# Shaping a minibinder for a phage tail assembly chaperone

The target is the phage tail assembly chaperone TAC from Clostridium gasigenes, possibly a single domain of it: MKYTEFKVGEKEYKLKLGAAETISVEKKLGANLLNMFIKAGKDELPKLGDILIVLHGAMQKYTHGTTLANVYDLYDEYIDNDGSYMDLISVLTEVLQDSGFFKKVEEAPQEIEAVDVEVREV

The starting minibinder: HLPKGVKFEVTIIFDGNSFIAKFFDKNGNEVDDPTEDQIELFLRALLLLRELLKLPPEERKPKPKRVPLKEGTRRVIIIFSDGVVRTFVYPPR

Predicted starting complex, target first:
Amino acid sequence: MKYTEFKVGEKEYKLKLGAAETISVEKKLGANLLNMFIKAGKDELPKLGDILIVLHGAMQKYTHGTTLANVYDLYDEYIDNDGSYMDLISVLTEVLQDSGFFKKVEEAPQEIEAVDVEVREV
Amino acid sequence: HLPKGVKFEVTIIFDGNSFIAKFFDKNGNEVDDPTEDQIELFLRALLLLRELLKLPPEERKPKPKRVPLKEGTRRVIIIFSDGVVRTFVYPPR
């Protein structure tokens, strides 16, 4: 059984999105669960509210009964304990991978020489 | 143009606190509406970035290799605020 650990100060939570949790999250987002990541290419980070809806859904399997309001308070505590918005996005990306939203890569990525990167800077 | 064999690319520009992601098709044109495959590569790139940031700064130095690229290779470029550029490839699916 795969789950992602999410640490807030001394507290530790298990995160996983099963089918029921995914359906509930998508209803609340009004869109596909991955839709919030599509906006990153347009210089928009996912909205905090959407990220916290996903976190709330990911908590339900192991921490059922947690409300969205509880998750708002948990986020504030996370930030107070050296957490960050970017760290949370990375945690939720791991949840998505471990929950089967995309395959794990069987081969690790290989670092290669960059030949044309400066041409793409805006 | 992307190098021969590269199907598409995701570039992440990371400033230490936030990032901007840009998506490029095989012709090197920036894409505004990334496909599901491009989004998947972006998510993998975020996981990769997270792992790189766990390393001590002295261990984050690029260790690039020169390798032939198979057709359908997916490429990730990460540009750090100090000007360091790291390039990674994932094999075709």

The target offers a largely nonpolar patch, including Phe37, Ile38, Met86 and Phe102, and an extended loop through Pro109 and Asp116. The binder's helix and second strand face the patch, while its fourth strand pairs with the loop. All structures and changes in binding here are computed, not measured.

## The fourth strand and the helix

What does V89F do in the fourth strand?

Prediction: it is expected to reduce affinity. Val89 pairs backbones with target Gln110 and packs against Gln110 and Ile112. The ring may be too bulky, but the mutant's placement is too uncertain to tell.

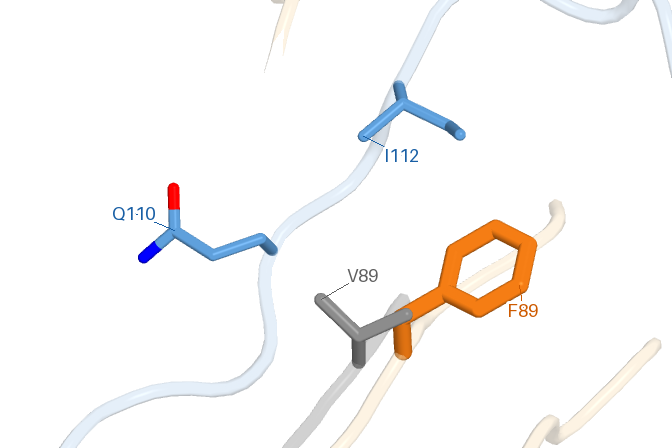
V89F beside target Gln110 and Ile112, with the old side chain gray, the new orange and target residues blue. Here and below, any dashes link polar atoms that lie close in one sampled model; the text follows the consensus of the predictions, so the two can differ.

How about L43F in the helix?

Prediction: affinity should barely change. The ring keeps target Phe37 and Phe102 and trades Thr93 for Leu34 and Leu96. This greasy surface seems to accept either side chain.

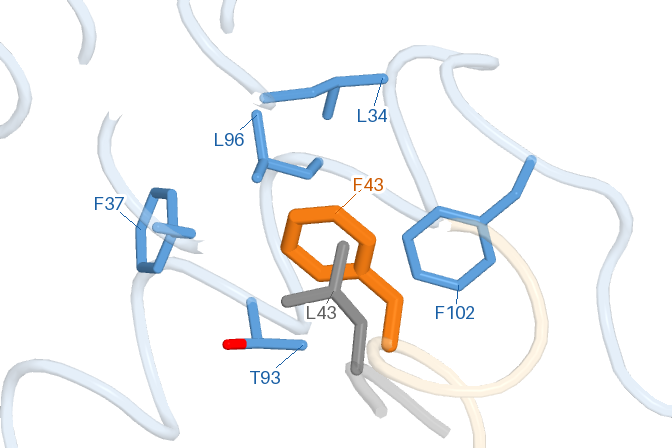
L43F among target Leu34, Phe37, Thr93, Leu96 and Phe102.

What if S18K, K22R, P64D and T87L come together?

Prediction: little change in affinity is expected. Lys18 reaches target Leu45, Leu87 adds target Val117, and Arg22 finds no steady partner. Asp64 gives up proline's packing against target Ile112 and Glu113, so gains and losses may cancel.

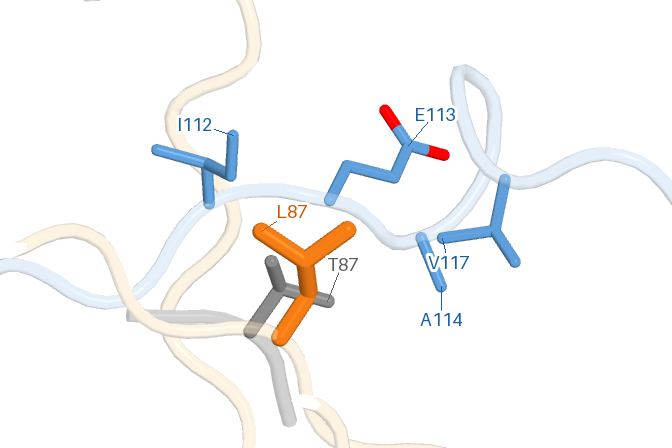
T87L with target Ile112, Glu113, Ala114 and Val117.

## Edges of the interface

Does D33E, lengthening an acid in a loop, matter?

Prediction: affinity is expected to hold steady. The salt bridge to target Lys42 disappears while binder Ala21 gains a backbone hydrogen bond to target Gly41. The bridge looks dispensable or easily compensated.

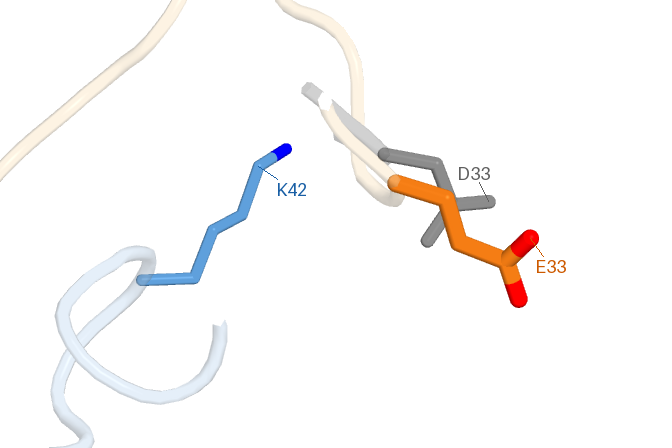
D33E near target Lys42.

What comes of F88Y in the fourth strand?

Prediction: the replacement is expected to be neutral. Tyrosine keeps the ring against target Pro109 and Glu111, and takes up a contact with Gln110 that binder Val89 loses.

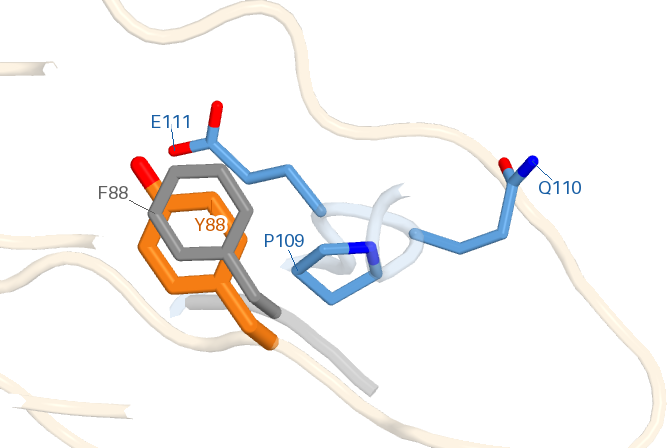
F88Y against target Pro109, Gln110 and Glu111.

And I77D in the third strand?

Prediction: no appreciable shift in affinity is expected. Isoleucine packs against target Val117, whereas aspartate has no lasting contact. That packing apparently contributes little.

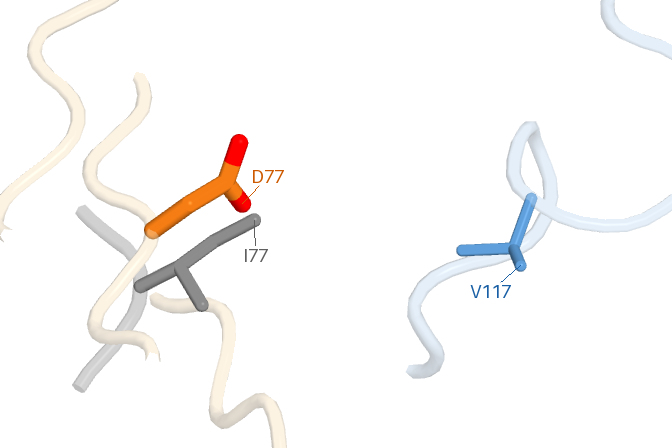
I77D near target Val117.

## The helix and the second strand

What does R44H do in the helix?

Prediction: it is expected to enhance affinity, and becomes the running best. Like arginine, His44 packs against target Phe102 and Val105 and hydrogen-bonds to the Lys103 backbone, but it also reaches Lys104. A compact, mostly neutral ring plausibly suits this lysine-bearing loop better than a positive charge.

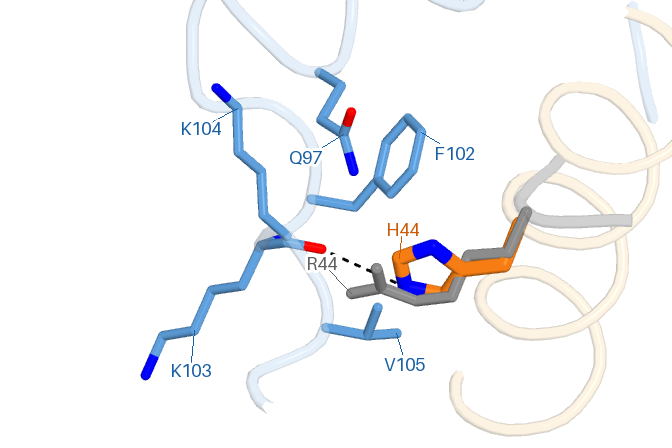
R44H with target Gln97, Phe102, Lys103, Lys104 and Val105.

How do L2F, P3I, F19Y and R50H fare together?

Prediction: the mutant is expected to enhance affinity, and all four replacements join the running best. Tyr19, in the second strand, adds target Leu45 to Ala40 and Met86. His50, in the helix, exchanges a salt bridge with target Glu94 for packing and a hydrogen bond to the backbone of Met86. Phe2 and Ile3 make no steady contact. A closer fit around Met86 may help, but no single replacement can be credited.

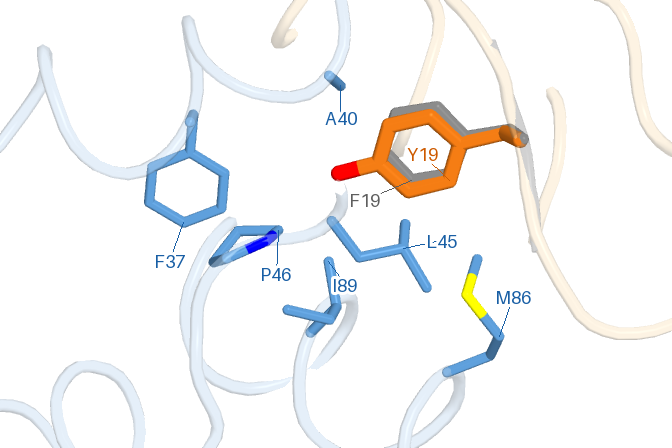
F19Y with target Phe37, Ala40, Leu45, Pro46, Met86 and Ile89.

What happens with D32M in a loop?

Prediction: affinity should stay much the same. Both side chains only graze target Lys42, which probably leaves their chemistry little to act on.

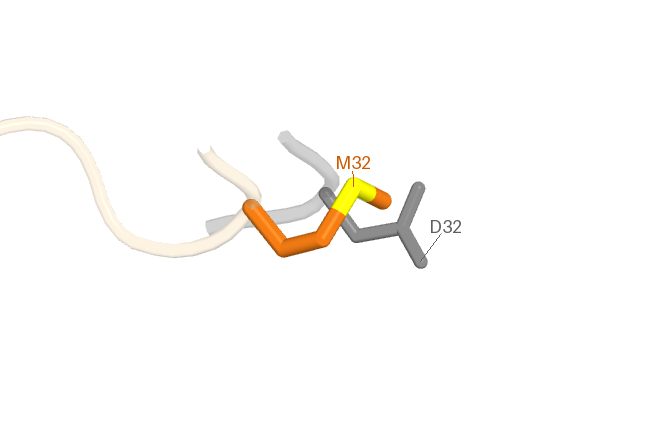
D32M, with no target residue close enough to draw.

What does A21Y bring to the second strand?

Prediction: essentially unchanged affinity is expected. Tyr21 packs against target Ile38 and hydrogen-bonds to the Phe37 backbone, but alanine's backbone bond to target Ala40 goes. This looks like an even exchange.

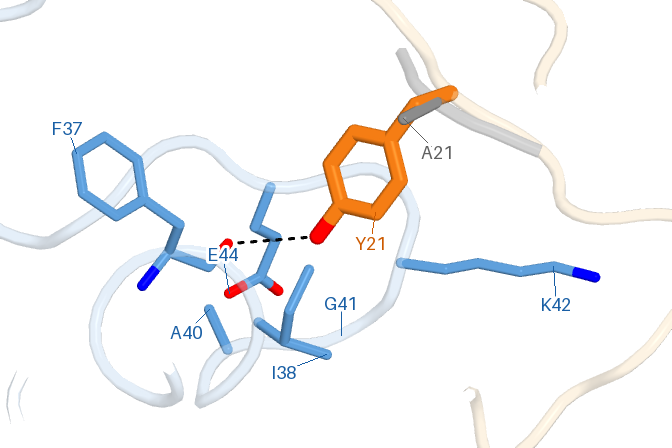
A21Y with target Phe37, Ile38, Ala40, Gly41, Lys42 and Glu44.

## Along the target's extended loop

Where do E9R, G28F, E40D and F88Y lead?

Prediction: together they are expected to reduce affinity. Arg9 forms a salt bridge with target Glu118, and Phe28 packs against target Val117 and Glu118, but the shorter Asp40 largely loses target Phe102. Tyr88 keeps the ring's contacts and was neutral alone, so suspicion falls on the other replacements.

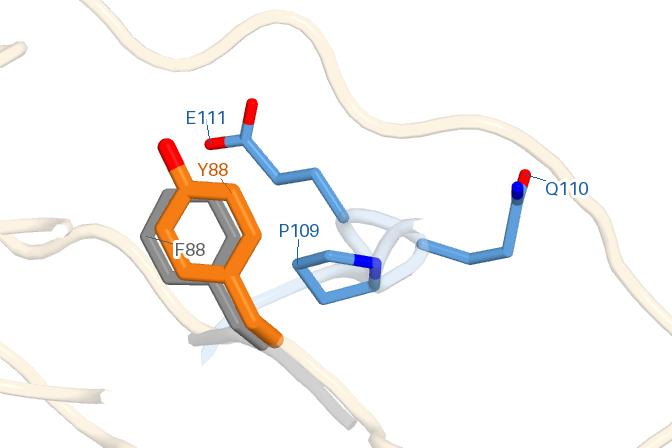
F88Y with target Pro109, Gln110 and Glu111.

And E9D alone, in the first strand?

Prediction: affinity is expected to stay level. Neither acid holds a steady target contact here, so shortening it probably costs little.

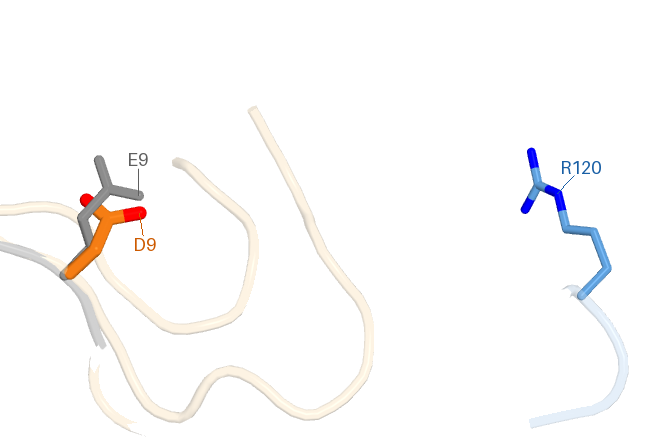
E9D near target Arg120.

What does F88K do in the fourth strand?

Prediction: this replacement is expected to reduce affinity. Lysine still touches target Pro109 and gains a salt bridge to Glu111, while binder Lys63 loses its backbone hydrogen bond to that glutamate. Since phenylalanine and tyrosine both serve, a flat ring seems worth more here than a charge pair.

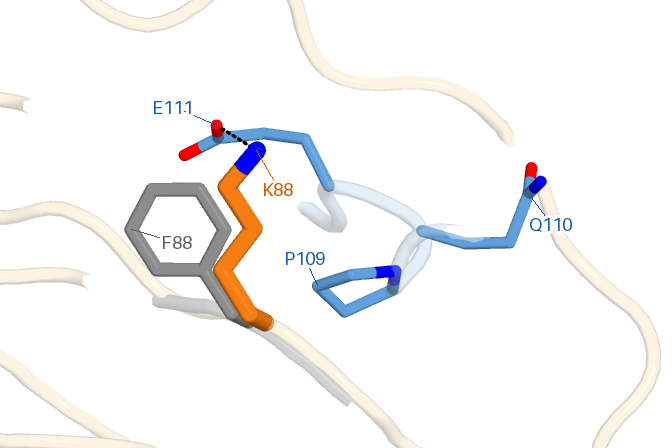
F88K beside target Pro109, Gln110 and Glu111.

## Around the nonpolar patch and the binder's loops

What follows from F23A, F42G and I77R?

Prediction: this mutant is expected to enhance affinity greatly, and becomes the running best. Phe23 only brushed target Gly41, but Phe42 packed against target Phe37. With both rings gone, binder Tyr19 packs against Phe37 and hydrogen-bonds to its backbone, suggesting that less bulk lets the surfaces settle together. Arg77 also forms a salt bridge with target Asp116, which aspartate there could not. The contributions cannot be separated.

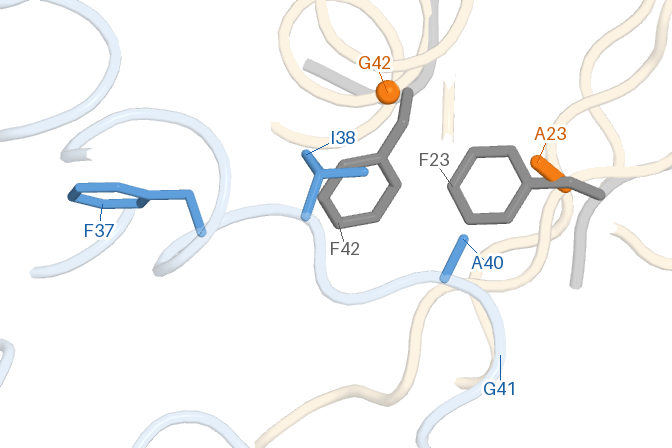
F42G and F23A with target Phe37, Ile38, Ala40 and Gly41.

What about A21L, D32S, P64H and V67A?

Prediction: they are expected to reduce affinity sharply. Leu21 adds target Ala40, and Ser32 stays peripheral. His64 loses target Glu111 and Ile112, Ala67 nearly loses target Gln110, and binder Tyr19 and Leu43 both leave target Phe37. Loosening both parts of the site may explain the drop.

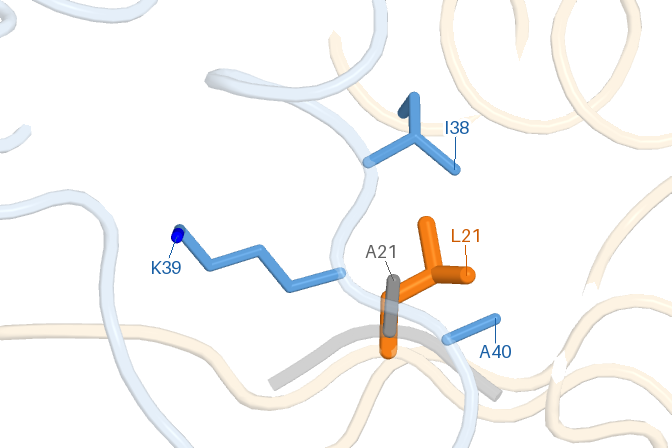
A21L near target Ile38, Lys39 and Ala40.

How does the binder respond to D32N, L46S and R66M?

Prediction: the set is expected to reduce affinity substantially. Asn32 remains marginal. Small, polar Ser46 gives up leucine's packing against target Ile38, and Met66 reaches target Val119 but forfeits the salt bridge to Glu113. Binder Tyr19 also loses target Phe37 and Pro46. Any of these losses could contribute.

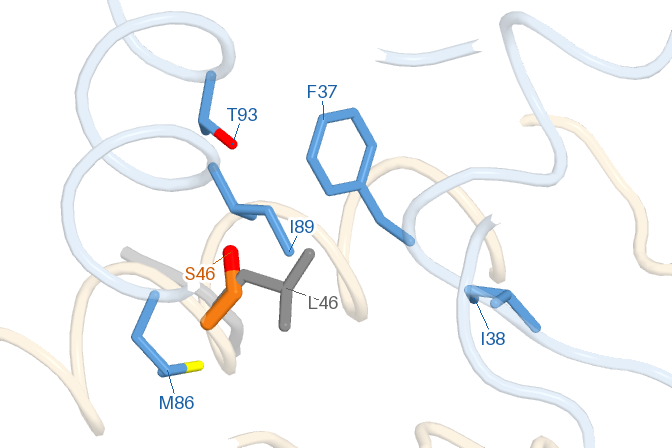
L46S with target Phe37, Ile38, Met86, Ile89 and Thr93.

What do V31W, E40W, P64R and T87L do?

Prediction: they are expected to reduce affinity by a wide margin. Trp31, Trp40 and Leu87 add bulk without new partners. Arg64 loosens proline's hold on target Glu111 through Glu113, and binder Tyr19 again leaves target Phe37. An earlier mutant replaced Pro64 and carried T87L without net harm, so neither position is clearly responsible.

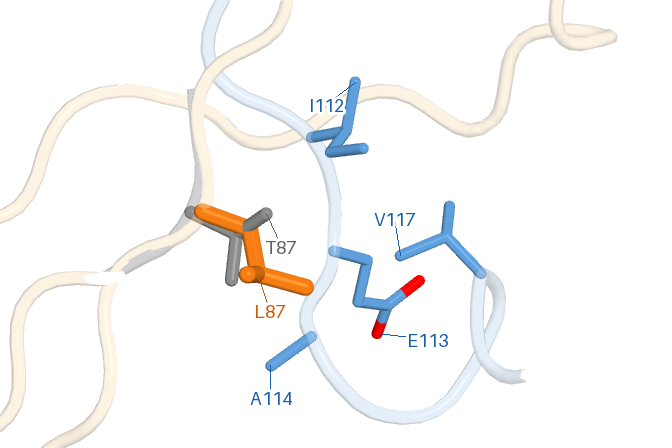
T87L beside target Ile112, Glu113, Ala114 and Val117.

## What this target wants

The overall best carries L2F, P3I, F19Y, F23A, F42G, R44H, R50H and I77R, and is expected to bind far more strongly than the start: HFIKGVKFEVTIIFDGNSYIAKAFDKNGNEVDDPTEDQIELGLHALLLLHELLKLPPEERKPKPKRVPLKEGTRRVRIIFSDGVVRTFVYPPR

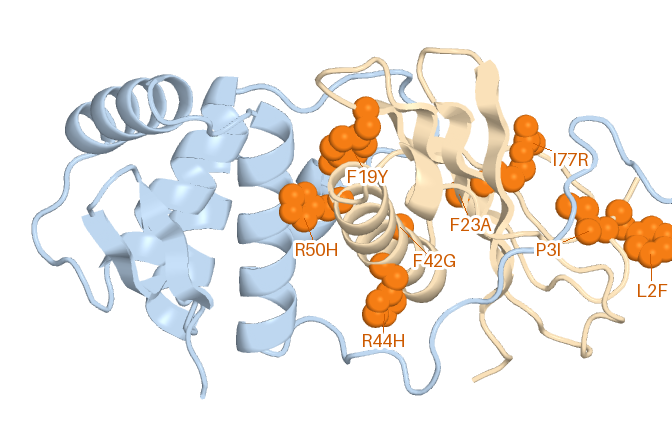
The final complex, target pale blue and binder pale orange, with side chains that differ from the start as orange spheres.

At the patch, the predictions favor nonpolar binder residues at 43, 46 and 47, covering target Phe37, Ile38, Thr93 and Phe102, with histidine at 44 beside Lys104. They also favor Tyr19 seated against target Phe37, alongside small residues at 23 and 42, though these were changed only in groups. That contact accompanies the largest predicted gain and is missing from every large loss.

Along the extended loop, they favor backbone pairing through binder Lys65, Thr87 and Val89, an aromatic ring at 88, and, more tentatively, Pro64 and arginines at 66 and 77 facing target Glu113 and Asp116. They argue against phenylalanine at 89, against trading the ring at 88 for lysine's salt bridge, and against combinations that pull Tyr19 away from the patch.